# Reshaping a minibinder's interface with poly(A) polymerase

The surface that this binder covers on poly(A) polymerase from Eubacteriales centers on a helix with exposed hydrophobic side chains. On one side lie short strands and an acidic turn, and on the other a helix carrying charged residues. The binder is a helical miniprotein of 94 residues.

Target sequence, which may be one domain of the enzyme: MQLKEHCNLEDFLKKTKECNSKVTFETSEGDILAMQSTLCQFIFVSLRHQPALLYGGKIQCEDENDYEVLKEFLH

Starting binder sequence: SADLQEQIDALVEFFRENGADELADEFRERAERIVSEGSIEAIREYADEALSASRELRRQAAEMKNPALKELYIKSGEYEGAFGEAMREYAEQQ

Structure prediction before any mutation:
Amino acid sequence: MQLKEHCNLEDFLKKTKECNSKVTFETSEGDILAMQSTLCQFIFVSLRHQPALLYGGKIQCEDENDYEVLKEFLH
Amino acid sequence: SADLQEQIDALVEFFRENGADELADEFRERAERIVSEGSIEAIREYADEALSASRELRRQAAEMKNPALKELYIKSGEYEGAFGEAMREYAEQQ
């Protein structure tokens, strides 16, 4: 699933902390970021300056139920 | 110590330069609290955490495809490592 444009990235990251499994972001070029690492969260927020990587990538949840936790930020 | 405070300030500035003001504030508060109020054991544990994070960031950087992300991972590892080393040295001086 992909991030919605114009979603609040900081709110999204706070919501990933409520997830029960590993959550990763894969960029459109195939780079993978662990969303629940503080420094990786910092790097993820910095992608706001590279929207093709940010909105062209996908969020992957190890537990399918975690997509429901994040669904307001995904399409 | 002057060296430790310098490394705390450097990592804070690195976060702020990249638009991560909340993370900069959280890091500064935690680091300064542990230095002023923490046991030697707590200081060493934080140092080990920072050094472990540095090694993981550098390991991940080797696999990054995007050059800008690769550079961010490398720099993050360098800043985190410098902080961790300064924190470890501070603990050894106590």

All structures here are predicted, and each mutation's effect is inferred from the modelled interface, not measured.

At the start, binder residues F14, F15, N18, A20 and L23 gather around target F42. Binder L57, in helix 3, meets target L39, while L69, L72 and Y73 in helix 4 rest against target L47, S46 and I43, respectively. The binder loop from M64 to N66 runs alongside target D31.

Each design is made from, and compared with, the parent sequence, meaning the best one so far. Mutations always refer to the binder.

## The binder's loops and the start of helix 2

The first design, L23A+E63Q, is computed to be neutral. Alanine gives up the contact that leucine makes with target F42, while position 63 only grazes target D31 as either glutamate or glutamine. The leucine's packing seems dispensable in this setting, although the paired mutations could mask each other. Neither is kept.

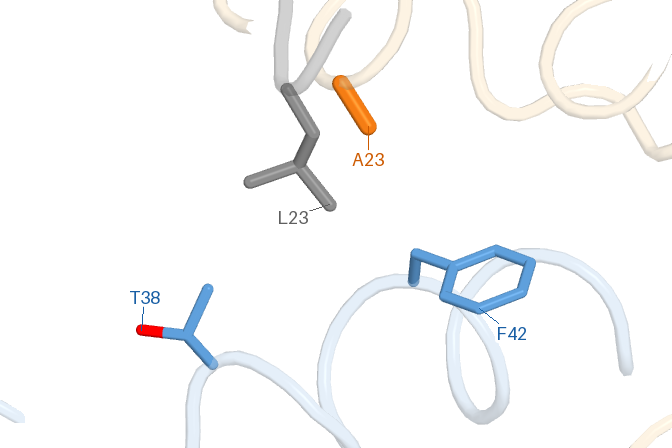
L23A beside target T38 and F42, with the old side chain in gray, the new one in orange and target residues in blue. In every panel, a dashed line is a polar contact in that particular model; only those that persist from model to model count as bonds in the text.

G19Y leaves the binder about as likely to bind, by the model. The loop glycine hardly reaches target R48, whereas tyrosine lies against R48 and H49. The added contact may be offset by the loss of glycine's backbone freedom, which often matters in a turn. The parent sequence stays as it is.

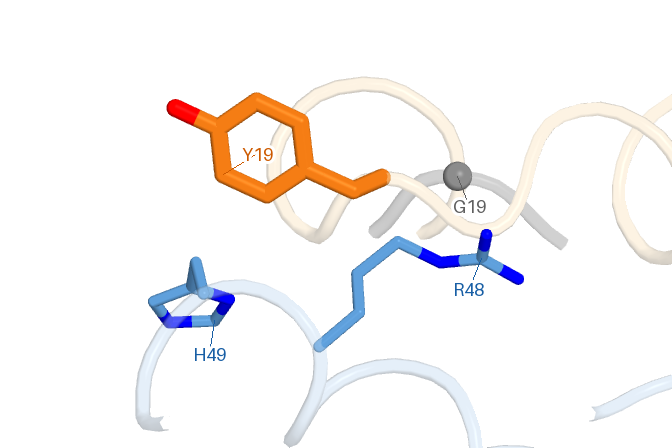
G19Y with target R48 and H49.

M64R is computed to be favorable. Methionine rests against target D31, while arginine forms a hydrogen bond to the backbone of target I32, and binder A68 gains contact with target Q50. A long, positively charged hydrogen bond donor plausibly suits this acidic strand better than a nonpolar chain does. M64R joins the parent sequence.

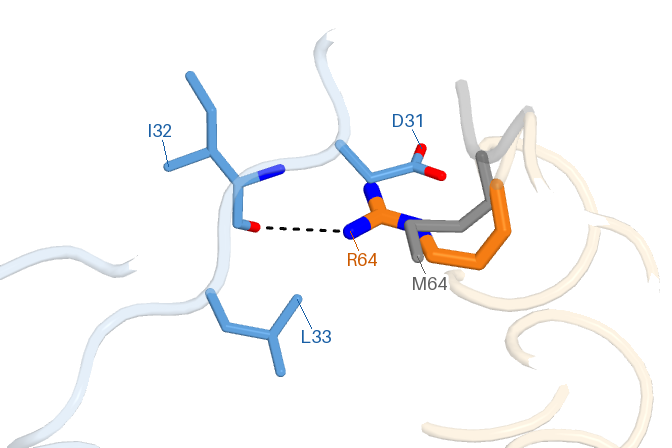
M64R with target D31, I32 and L33.

With E22Y, the design is less likely to bind, by the model. The glutamate has mixed surroundings: it sits near the like charges of target E10 and D11, but it also makes a salt bridge with target K14 and a backbone hydrogen bond to E10. Tyrosine retains only the packing against E10. Losing the polar links may contribute, though contacts also change elsewhere, with binder L23 reaching target Q41 and binder A68 leaving target Q50.

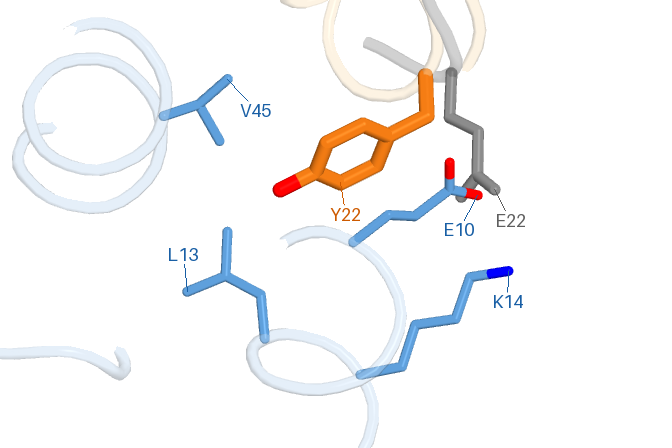
E22Y among target E10, L13, K14 and V45.

R64H is computed to be unfavorable. Histidine touches target D31 and hydrogen bonds to it, replacing arginine's bond to the I32 backbone, and neighboring binder K65 stops packing against D31. The shorter, mostly uncharged ring is probably a poorer match for this acidic edge, so arginine stays.

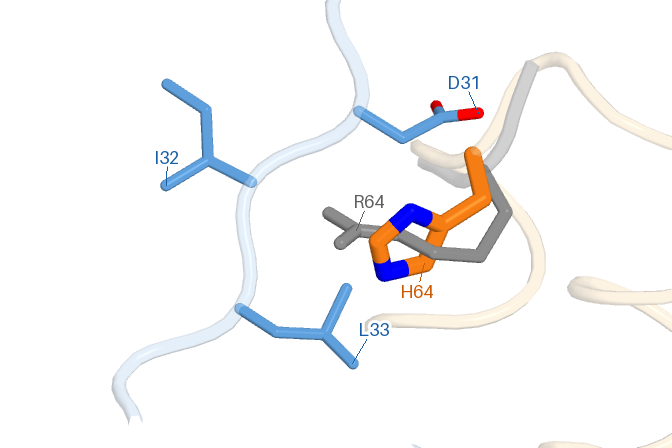
R64H next to target D31, I32 and L33.

## Helix 3 and target L39

A53L makes the design less likely to bind, by the model. Alanine only brushes target L39, and leucine presses against both L39 and C40, but the binder shifts its position on the target. Binder N18 parts from target S46, binder E56 from target L39, and binder R64 from the target I32 backbone. The extra bulk appears to displace the binder, trading established contacts for new ones.

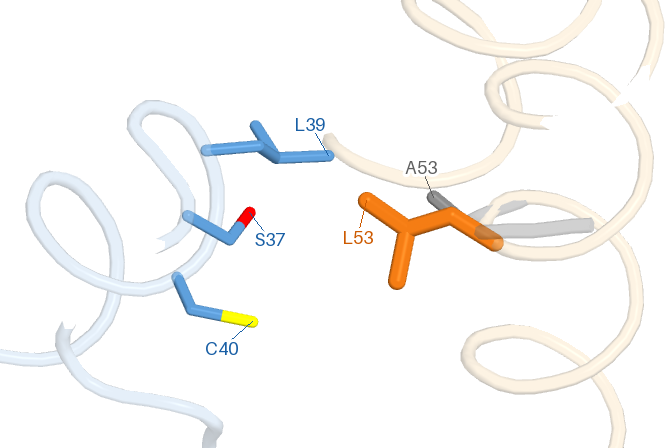
A53L with target S37, L39 and C40, the old binder laid onto the new pose.

E56M is computed to be strongly unfavorable. Both glutamate and methionine lie against target L39, and the visible loss is elsewhere, at the bond from binder R64 to the target I32 backbone. The contacts do not explain so large an effect, but the result cautions against assuming that a target leucine calls for a hydrophobic partner.

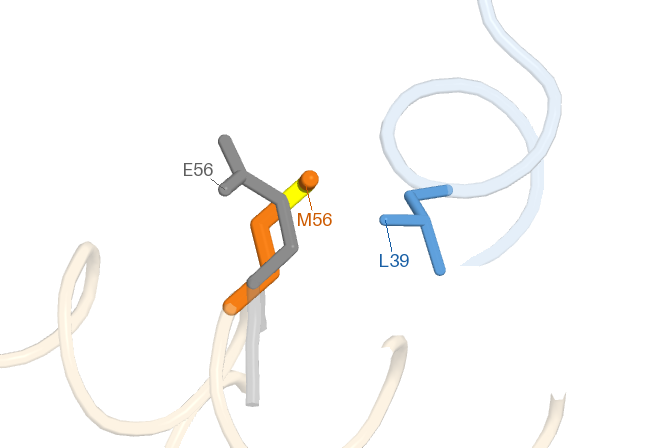
E56M against target L39.

## Around target E10 and F42

The pair E22F+R64M is computed to be neutral. Phenylalanine lies against target E10 and V45, giving up both glutamate's polar links and its repulsive charge. Methionine returns to target D31 without the bond to I32. Since arginine is favored over methionine in the earlier comparison, E22F may be compensating, but it is not tried alone and the similar tyrosine is unfavorable. The parent sequence keeps E22 and R64.

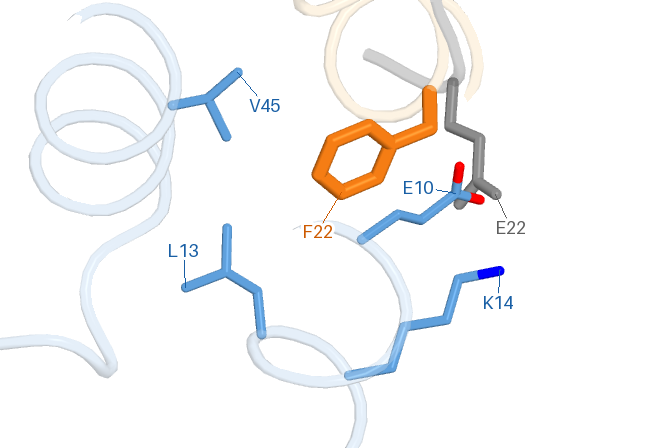
E22F among target E10, L13, K14 and V45.

F15L+A20L is far less likely to bind, by the model. In the parent sequence, F15 contacts target F42, and A20 sits against target F42 and V45. With both replaced, the model cannot place the binder reliably, so there are no new contacts to interpret.

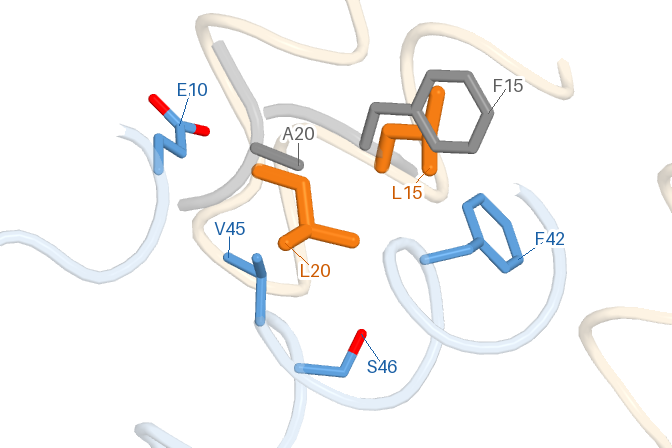
A20L and F15L with target E10, F42, V45 and S46.

A20L alone is computed to be unfavorable. Leucine still touches target F42 and V45, but binder N18 loses contact with F42, and binder A68 with target Q50. This suggests a snug space that fits alanine better. Because the penalty is smaller than for the pair, F15L probably adds harm of its own, at least alongside A20L.

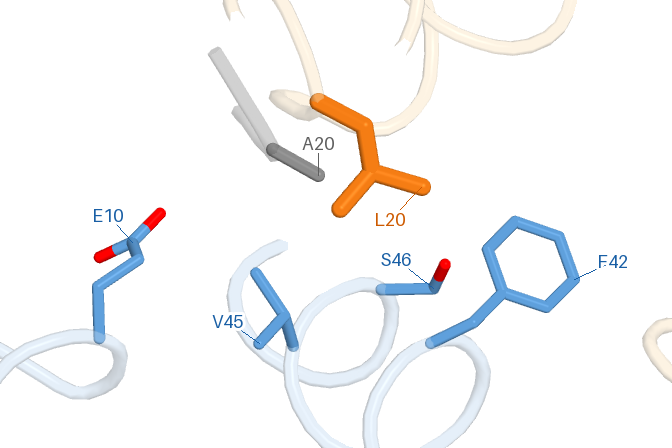
A20L with target E10, F42, V45 and S46.

E22Q makes the design more likely to bind, by the model. Glutamine preserves the packing and backbone hydrogen bond with target E10, and a hydrogen bond to target K14 takes the place of the salt bridge. Binder D21 also gains a backbone hydrogen bond to E10. The likely benefit is that the amide keeps glutamate's reach and polarity while removing the repulsion from target E10 and D11. The parent sequence now carries E22Q+M64R.

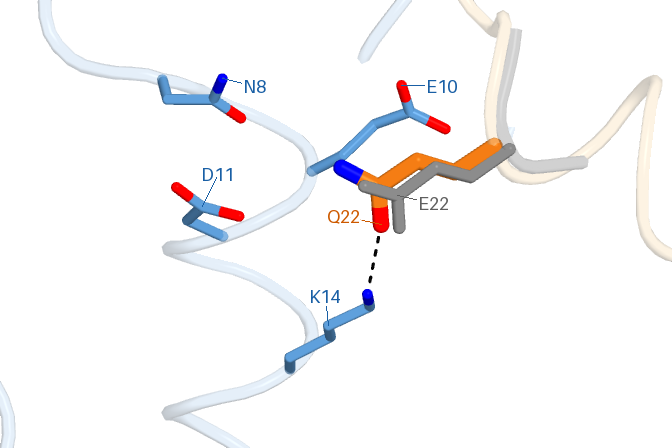
E22Q with target N8, E10, D11 and K14.

## Helix 4 and the contacts of helices 1 and 2

F15Y+L69E is computed to be unfavorable. Tyrosine maintains the contact with target F42. Glutamate at 69 still touches target D31, but now sets one negative charge beside another. Backbone hydrogen bonds from binder E17 to target H49 and from binder G19 to target R48 disappear. Repulsion is a plausible cause, though the tyrosine's share cannot be separated.

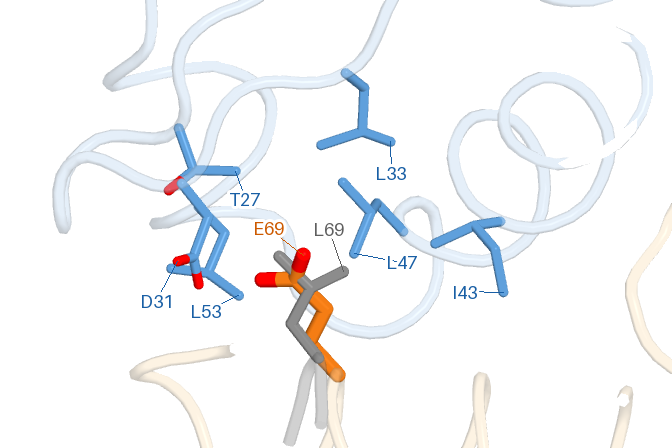
L69E amid target T27, D31, L33, I43, L47 and L53.

By the model, Q22N+L69F is much less likely to bind. The shorter asparagine stays on target E10 but loses the hydrogen bond to target K14. Phenylalanine extends beyond target D31 to L33, I43, L47 and L53, while the backbone bonds from binder G19 to target R48 and binder L23 to target E10 are lost. Either mutation could be responsible, and the wider hydrophobic contact does not rescue the pair.

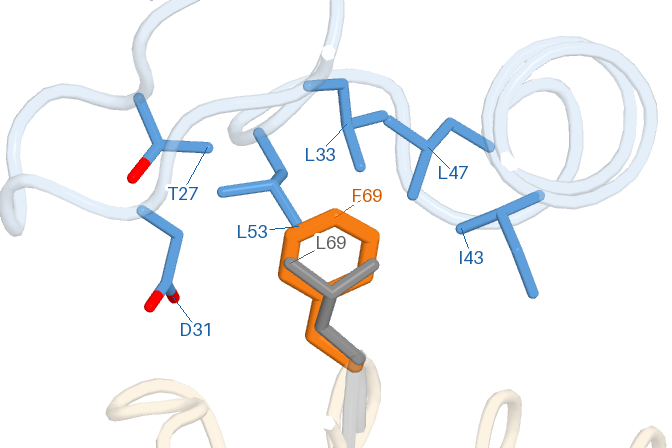
L69F amid target T27, D31, L33, I43, L47 and L53.

L72I is computed to be highly unfavorable. Both isomers contact target I43 and S46, yet hydrogen bonds vanish elsewhere: binder G19 to target R48, binder R64 to target I32, and binder K65 to target D31. Isoleucine branches closer to the backbone, which may alter how helix 4 seats and so disturb the loops.

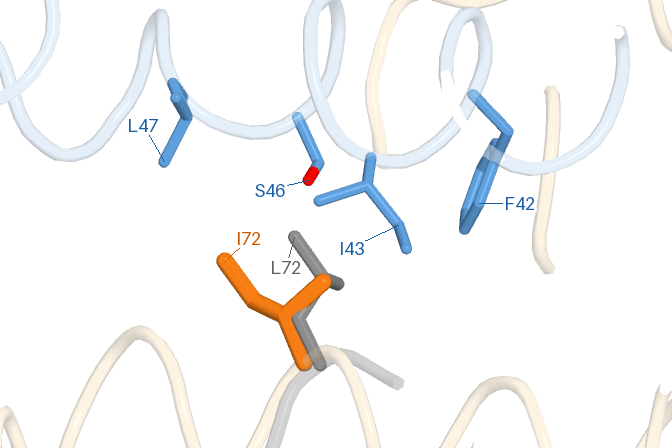
L72I facing target F42, I43, S46 and L47.

With L69N, the design is far less likely to bind, by the model. Leucine lies against target D31, near a group of hydrophobic target side chains, and with asparagine no dependable binding arrangement emerges. This single change suggests that position 69 needs a nonpolar side chain, since burying an amide without hydrogen bond partners is costly.

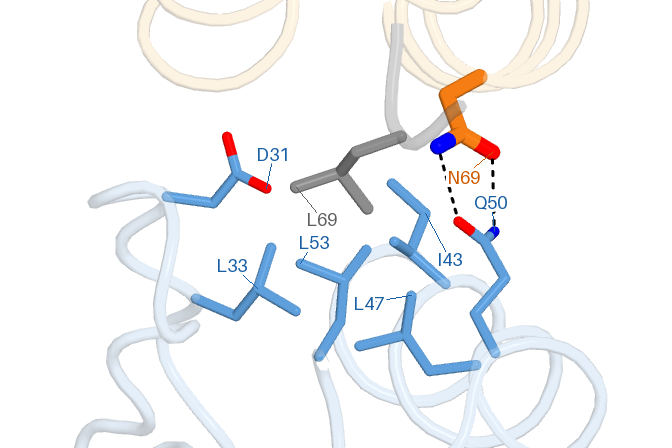
L69N with target D31, L33, I43, L47, Q50 and L53.

L23V is computed to be strongly unfavorable. Valine keeps contact with target F42 and adds Q41, but loses the backbone hydrogen bond to target E10. Binder E26 gains a salt bridge with target K17, while binder E17, N18 and E56 lose their links to target H49, S46 and L39, respectively. Alanine is tolerated here in the earlier paired design, so smaller size alone is a poor explanation. Valine's branching, awkward in a helix, or the changed parent sequence may matter more.

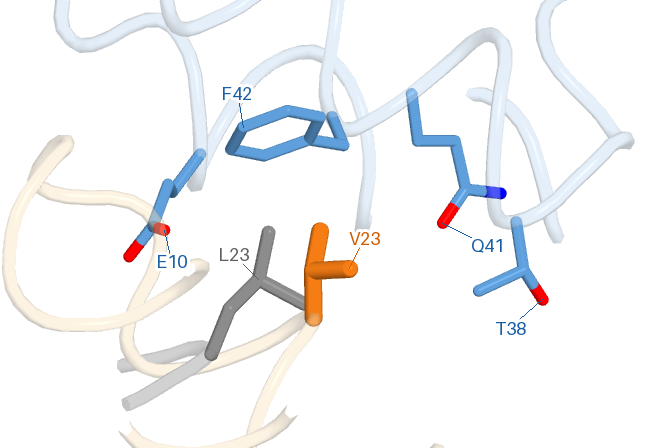
L23V with target E10, T38, Q41 and F42.

D21L+L69I is more likely to bind, by the model. Position 21 keeps its backbone hydrogen bond to target E10 while shedding a negative charge near that acidic residue. Isoleucine at 69 holds the contact with target D31 and also reaches target L47 and L53. Reduced repulsion, better nonpolar packing or both could account for the gain. It comes despite the loss of binder G19's bond to target R48, binder R64's bond to target I32 and binder S76's contact with target F42, so none of these appears essential. Both mutations enter the parent sequence.

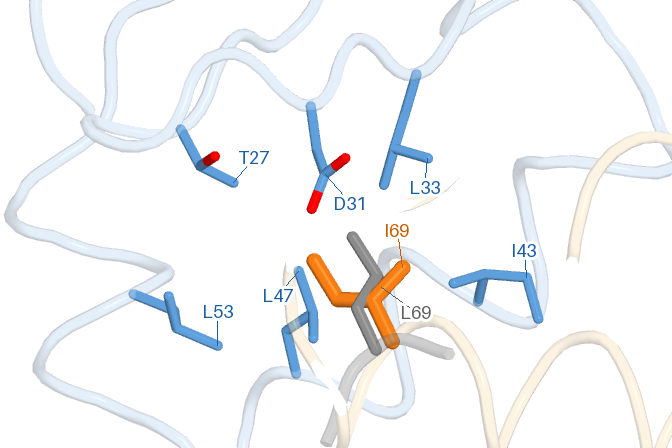
L69I amid target T27, D31, L33, I43, L47 and L53.

A68R is computed to be neutral. Arginine touches target Q50 just as alanine does and finds no new partner, suggesting that its extra length points into solvent. It is not carried forward.

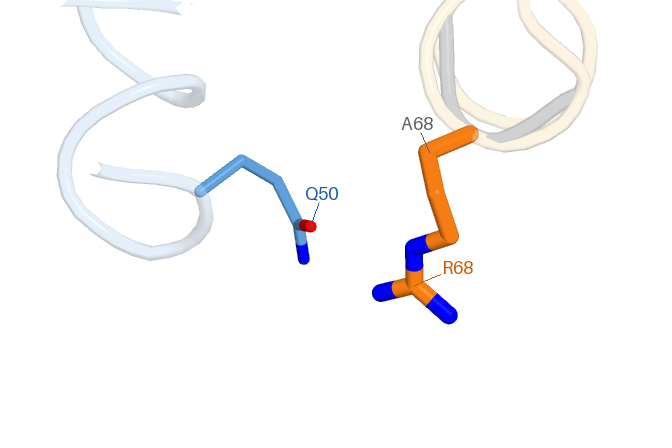
A68R beside target Q50.

## The whole interface

The best design carries D21L+E22Q+M64R+L69I. By the model, it is far more likely to bind than the starting sequence, and its interface is predicted with confidence. In this complex, binder R64 forms a salt bridge with target D31, and binder Q22 hydrogen bonds to target D11 and K14.

Final binder sequence: SADLQEQIDALVEFFRENGALQLADEFRERAERIVSEGSIEAIREYADEALSASRELRRQAAERKNPAIKELYIKSGEYEGAFGEAMREYAEQQ

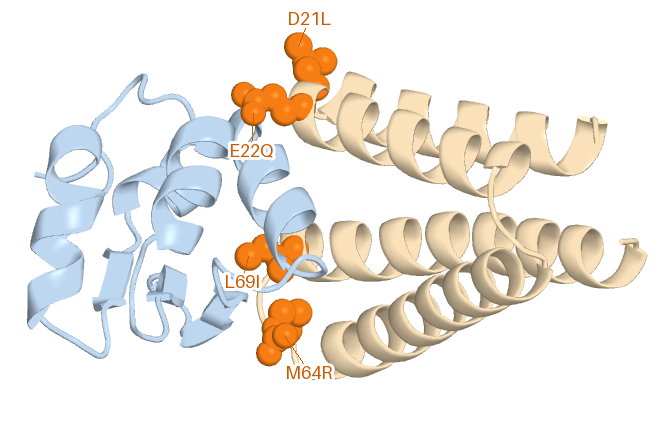
The final complex, with the target in pale blue, the binder in pale orange and the side chains changed by D21L, E22Q, M64R and L69I as orange spheres.

The predictions favor a closely fitted hydrophobic center. Binder F14, F15, N18, A20 and L23 surround target F42, with the results pointing to phenylalanine at 15 and a small residue at 20. Binder E56 and L57 cover target L39. Along helix 4, binder I69, L72 and Y73 cover target L33, I43, S46, L47 and L53, and position 69 does best in designs where it is aliphatic.

At the acidic flanks, the predictions favor long polar side chains without negative charge: arginine at 64 near target D31, and glutamine at 22 near target E10, D11 and K14. Backbone hydrogen bonds complete these edges, from binder residues 21 to 23 to target E10, and from binder K65 and N66 to target D31.

The predictions argue against leucine's bulk at binder positions 20 and 53, branching next to the backbone at 23 and 72, methionine at 56, and polar residues at 69. Larger side chains at 19 and 68 bring no computed benefit. On this surface, a side chain's shape and charge appear to matter more than how much of the target it touches.